# Mutating a nanobody against an HMA domain protein

The target was an HMA domain-containing protein from Bacteroidota, and its sequence here may represent a single domain. The binder, a 118-residue nanobody, sat on a site made of helices and neighbouring loops. All structures and binding outcomes described here were computed, not measured.

Target sequence: MQTLRFTTSINCGNCVRAVTPALNELAGAGNWQVDTAVPEKVLTVQSDKLTPEQVVAAVQEEGFEITEA

Starting nanobody: QVQLQESGGGLVQPGGSLRLSCAASGSTSRILLMGWYRQVPGKERELVATIFRKGATTFADSARGRFTISRGNAKNTVYLQMNNLKPEDTAVYYCWSFEGGDPGLETWGQGTQVTVSS

Predicted starting complex, target first:
């Protein structure tokens, strides 16, 4: 089990709500978190199967900026 | 249960092209993404390319610009077009599917050999 970390533009509650269906389907509920209280808006994802590129693609499809941290 | 069948591998000269195909069958409605990994004996499998159900794609740096990935009309078949092949592309190429969720379910094909040699 690895923790993948990303800097994102997911900056508010509505943004988290918008990305939630995609991240739940991709990684599973409870296996990802967004910290909107920091300037970087850090997304973390716990997975032993996903690559950072796959997480990036999924988040970008929802309209948010994201880079691997 | 998902089954994956690869085809299209073979021997090709450097600079040549191959197109790999992967057909998914069985309970395919939950497949979120499909793609290709490759493995050289003695090394870990490495990502080559993936394609999401909605069409977004990812590529390893080694494949970017030379390979493309696409989906057939029925969405259960995925193609990897490999152009400008190099000897370092020699590997067993595995189709991979991922159903997402917790725990995510992945399925692997049996693999198809690609050999790039003069």
């Amino acid at each position: 089990m690895q923790t993948l970390r990303f800097t994102t533009s997911i900056n508010c509650g509505n943004c988290v709500r918008a990305v939630t269906p995609a991240l739940n389907e991709l990684a599973g509920a409870g296996n990802w978190q967004v910290d909107t209280a920091v300037p970087e808006k850090v997304l973390t994802v716990q997975s032993d199967k996903l690559t950072p590129e796959q997480v990036v693609a999924a988040v970008q499809e929802e309209g948010f900026e994201i880079t691997e941290a | 249960q998902v089954q994956l069948q690869e085809s299209g591998g073979g021997l090709v000269q450097p600079g040549g092209s191959l197109r790999l195909s992967c057909a998914a069958s069985g309970s395919t409605s939950r497949i979120l993404l499909m793609g290709w990994y490759r493995q050289v004996p003695g090394k870990e499998r490495e990502l080559v390319a993936t394609i999401f159900r909605k069409g977004a794609t990812t590529f390893a740096d080694s494949a970017r610009g030379r390979f493309t990935i696409s989906r057939g009309n029925a969405k259960n078949t995925v193609y990897l077009q490999m152009n400008n092949l190099k000897p370092e592309d020699t590997a067993v190429y595995y189709c991979w599917s991922f159903e997402g969720g917790d725990p995510g379910l992945e399925t692997w094909g049996q693999g198809t050999q690609v050999t790039v040699s003069s």

Numbering runs sequentially along each chain and follows no antibody scheme. The target's helices presented acidic E25, E53 and E61, polar Q54, and nonpolar L26, A57 and A58, while its loops supplied N31, K49 and L50. Each trial made one mutation in the working design, the best nanobody so far, and was judged against it.

## Starting contacts in the three CDRs

Trial 1, F98L in CDR3, was predicted to bind far worse. The phenylalanine had rested against target K49 and L50, whereas the leucine variant could not be placed reliably. Leucine is also hydrophobic, so the ring's size or flat face probably mattered.

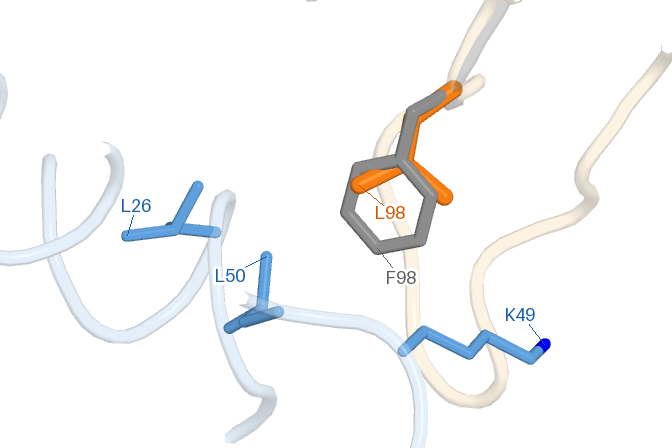
F98L near target L26, K49 and L50, with the old side chain in gray, the new one in orange and target residues in blue. Only one of the repeated predictions is pictured each time, with dashes for its possible hydrogen bonds; the text goes by what most predictions agree on, which may be fewer bonds.

In trial 2, T58D in CDR2 was predicted to be tolerated, with no real gain, and was not kept. Threonine had touched target E53; aspartate found no lasting partner, and the nanobody sat differently. An acid is an unlikely match for E53, though the contacts did not explain the even result.

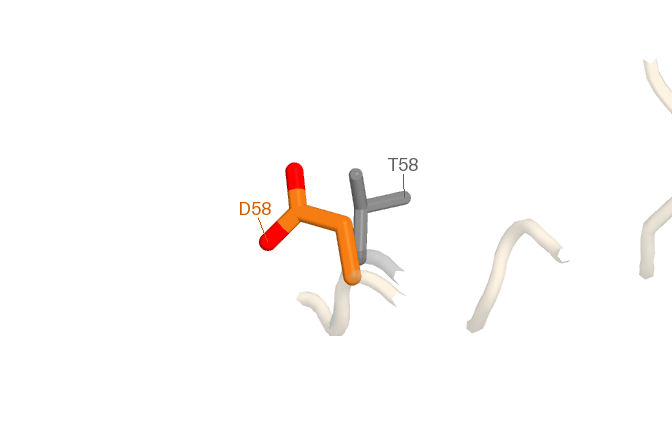
T58D, with the old binder laid onto the new pose and no target residue close enough to draw.

G101L, tried in CDR3 in trial 3, was predicted to be severely damaging. The glycine had formed a backbone-to-backbone hydrogen bond with target E25, and with leucine no dependable binding arrangement emerged. Such a close approach may leave no room for a bulky side chain, or may need glycine's flexibility.

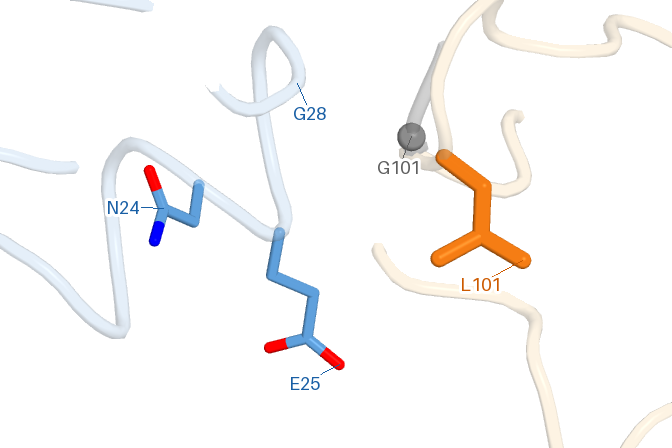
G101L beside target N24, E25 and G28.

Trial 4 put L32E into CDR1, and predicted binding was much worse. Leucine had lain against target E25 and L26, but the variant's position on the target was uncertain. Glutamate plausibly gave up nonpolar contact while bringing a like charge next to E25.

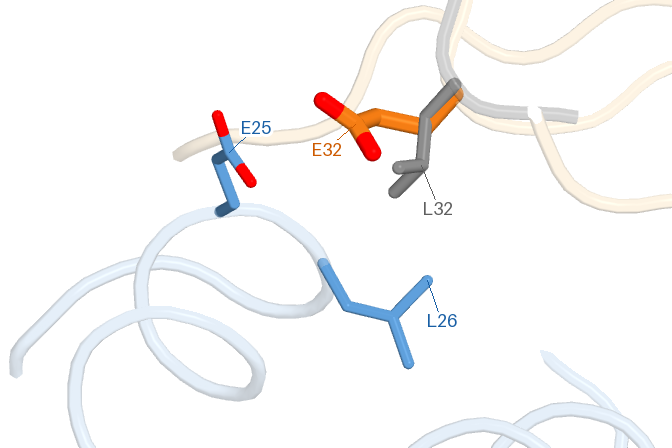
L32E beside target E25 and L26.

## CDR2 and CDR3 along the target's helices and loops

Trial 5, T58V, was predicted to be advantageous. Valine kept threonine's contact with target E53 and also reached Q54. Elsewhere, binder T50 gained a hydrogen bond to Q54, while binder G104 lost its backbone hydrogen bond to target K49. Valine resembles threonine with a methyl in place of the hydroxyl, which may suit the carbon stems of E53 and Q54. T58V entered the working design.

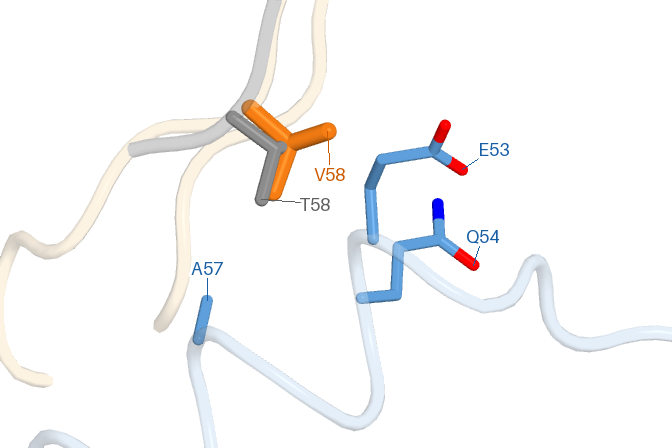
T58V with target E53, Q54 and A57.

With F98Y in trial 6, the nanobody was predicted to bind better. The ring still lay against target K49 and L50, and now also touched L26 and hydrogen-bonded to its backbone. The bond from binder G104 to K49 returned. Tyrosine apparently preserved the aromatic fit while its hydroxyl found a polar partner, and F98Y was carried forward.

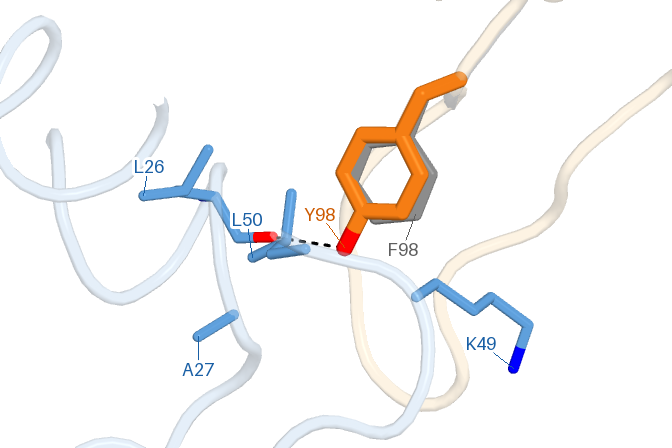
F98Y among target L26, A27, K49 and L50.

Trial 7 made D102T in CDR3 and left predicted binding about the same. Aspartate had hydrogen-bonded to target N31, whereas threonine only grazed G28, A29 and N31. That bond therefore seemed to contribute little. The working design kept D102.

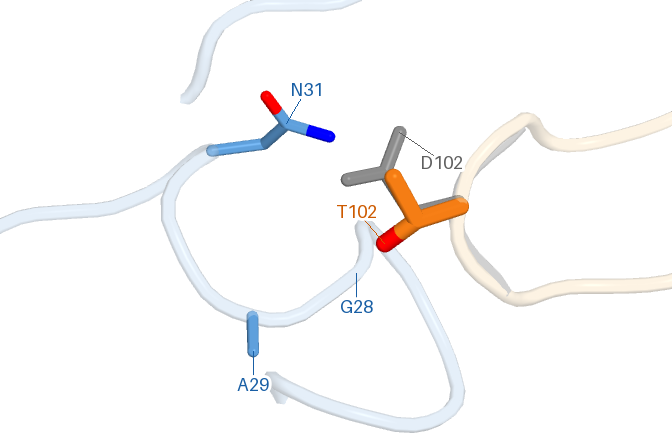
D102T near target G28, A29 and N31.

For T50L in CDR2, trial 8, the prediction was far worse binding. Threonine had hydrogen-bonded to target Q54, and the leucine variant yielded no trustworthy complex. Leucine both lacks a hydroxyl and takes more room, and this trial alone could not separate those effects.

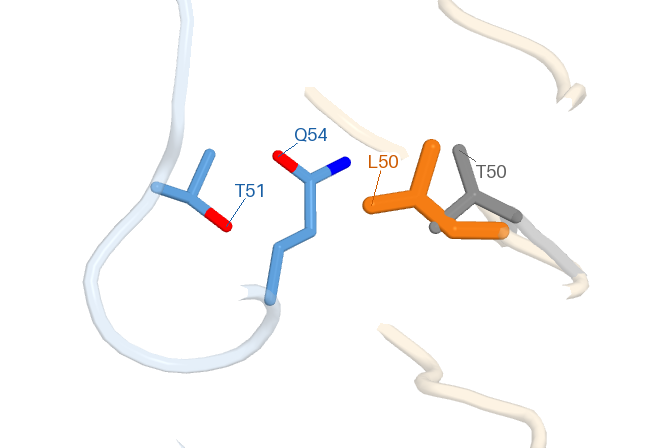
T50L laid onto the earlier design's pose, near target T51 and Q54.

Trial 9, G55Y in CDR2, was predicted to be highly damaging. Glycine had no consistent target contact, while tyrosine leaned on target E61. Binder T50 gained packing against target Q54 as binder V58 lost it. These contacts did not account for so large a loss; perhaps the loop needed a backbone shape that glycine adopts easily.

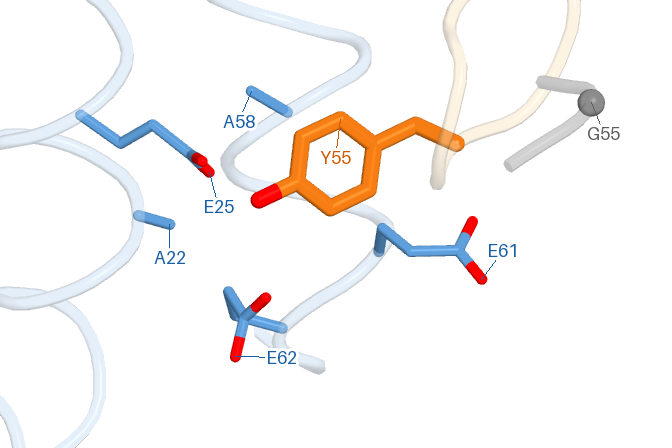
G55Y, with the old binder laid onto the new pose, near target A22, E25, A58, E61 and E62.

The W96F variant of trial 10 was predicted to bind much worse. This CDR3 tryptophan had pressed against target Q54, which the smaller phenylalanine scarcely reached. Binder L33 and V58 also lost contact with Q54, and binder G104 lost its bond to target K49. The larger ring may have supported a whole cluster of contacts.

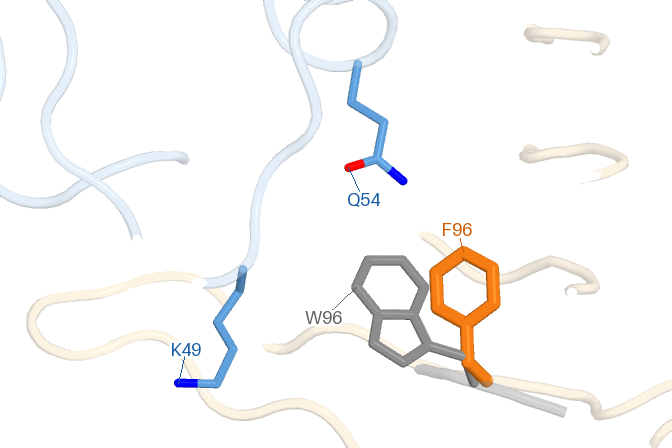
W96F with target K49 and Q54.

In trial 11, T50A was predicted to be very damaging. The hydrogen bond to target Q54 gave way to a faint contact, and binder F52 no longer lay against Q54. Since both a smaller and a larger nonpolar residue fared badly here, the missing hydroxyl was a likelier common cause than crowding.

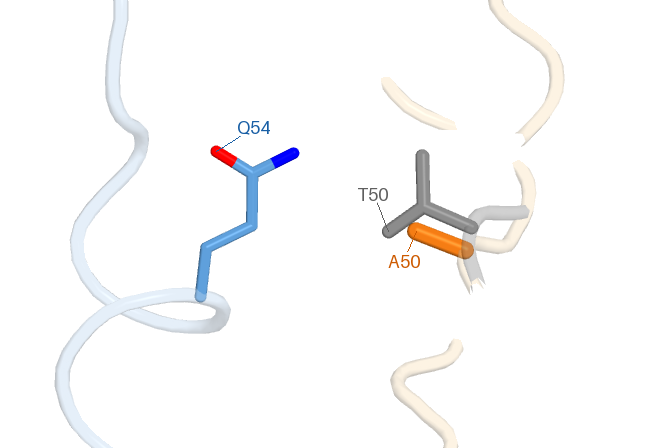
T50A beside target Q54.

Trial 12 introduced G104A in CDR3, which was predicted to be advantageous. Glycine's backbone had hydrogen-bonded to target K49, but alanine merely brushed that residue, and binder D102 lost its bond to target N31. The contacts offered no reason for the gain, although alanine may have steadied the loop by restricting its backbone. The working design now carried T58V+F98Y+G104A.

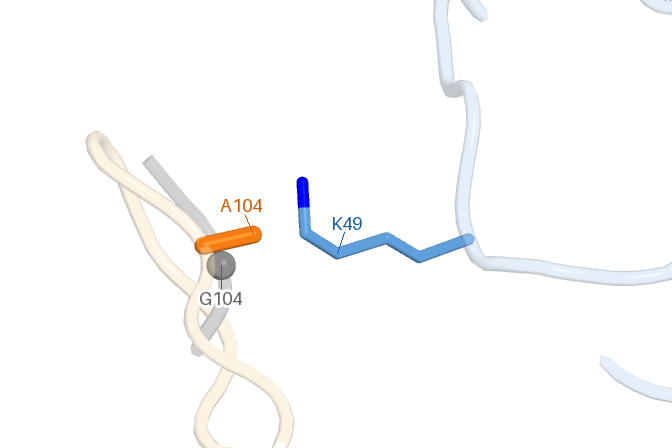
G104A beside target K49.

## The surface around target E25 and L26

Y98V, in trial 13, was predicted to bind far worse. Tyrosine had contacted target L26, K49 and L50 and bonded to the L26 backbone; with valine, the nanobody had no convincing placement. A short, branched side chain presumably could not span this surface.

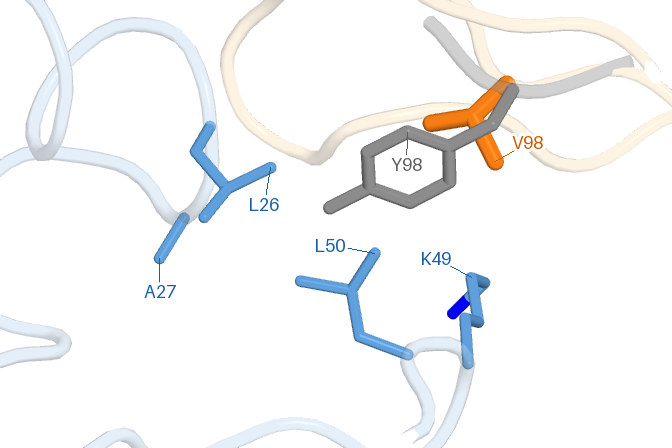
Y98V laid onto the earlier design's pose, among target L26, A27, K49 and L50.

Trial 14 tested L32K, a mutation predicted to be damaging. Lysine stayed against target E25 and formed a salt bridge with it, but lacked leucine's contact with L26. Binder A56 also regained a backbone hydrogen bond to target E61, seen at the start but since lost. The new polar contacts apparently did not repay the lost nonpolar one, perhaps because stripping water from charged groups is costly.

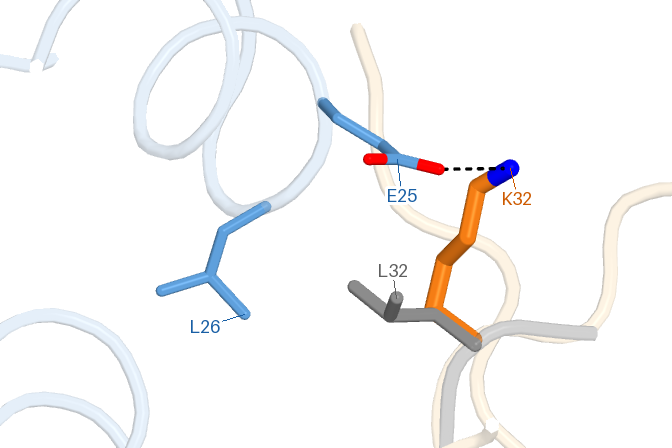
L32K with target E25 and L26.

In trial 15, L32R was predicted to bind worse. Arginine lay along target E25, formed a salt bridge with it and hydrogen-bonded to the backbone of A22, but it too missed L26. Binder K54 gained a salt bridge to target E62, and binder A56 a backbone bond to E61. Binder F52 traded target L26 for A57, and binder L33 left target Q54. Leucine's nonpolar fit again seemed worth more than extra polar bonds, so L32 stayed.

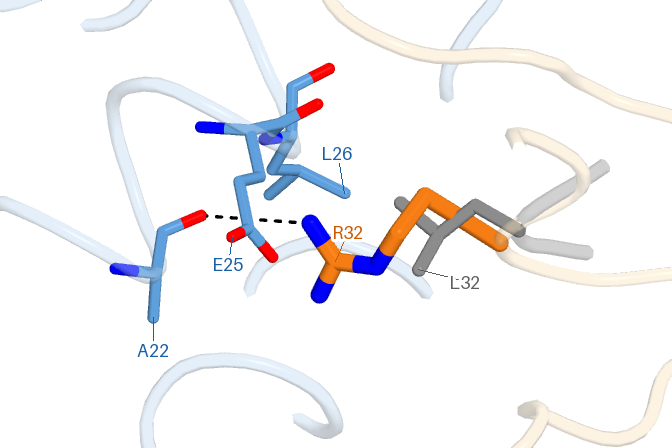
L32R with target A22, E25 and L26.

Trial 16, Y98G, was predicted to be severely damaging. Glycine removed the ring that had covered target L26, K49 and L50, along with its hydrogen-bonding hydroxyl, and no reliable complex was found. Together with the leucine and valine results, this suggested that the position needed an aromatic ring.

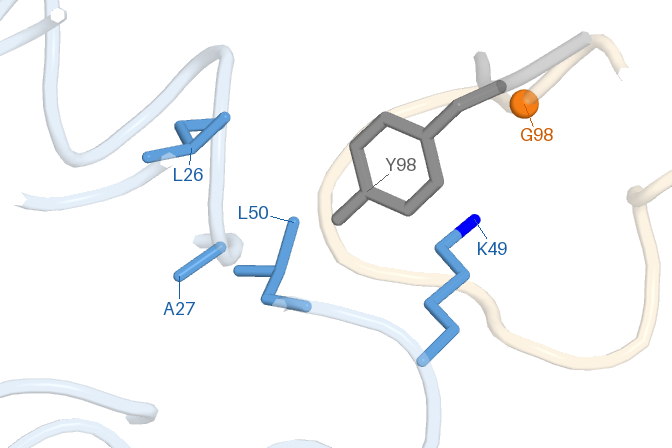
Y98G among target L26, A27, K49 and L50.

## The whole interface

The best design was T58V+F98Y+G104A. It was predicted to bind far better than the starting nanobody, though its interface was modelled with only moderate confidence.

Final nanobody: QVQLQESGGGLVQPGGSLRLSCAASGSTSRILLMGWYRQVPGKERELVATIFRKGATVFADSARGRFTISRGNAKNTVYLQMNNLKPEDTAVYYCWSYEGGDPALETWGQGTQVTVSS

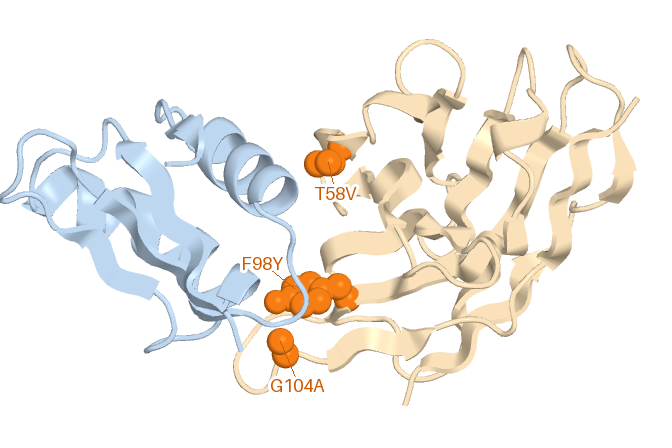
The final complex, with the target in pale blue, the binder in pale orange and the side chains of T58V+F98Y+G104A as orange spheres.

Against target L26, K49 and L50, the predictions favored an aromatic residue at binder position 98, with tyrosine the best of those tried. Beside target E25, they favored nonpolar leucine at binder position 32 and glycine at 101. Around target Q54, they favored a hydrogen-bonding threonine at binder position 50, a large tryptophan at 96 and valine at 58. Alanine was preferred to glycine at binder position 104, while 102 accepted aspartate or threonine. Binder F52, against target L26, Q54 and A58, and binder R53, salt-bridged to target E25, also belonged to the interface but were never varied.

The predictions argued against shrinking the binder's rings at 96 or 98, placing a charge at 32, removing the hydroxyl at 50, or putting bulky residues in place of the glycines at 55 and 101, even where such a mutation added contacts.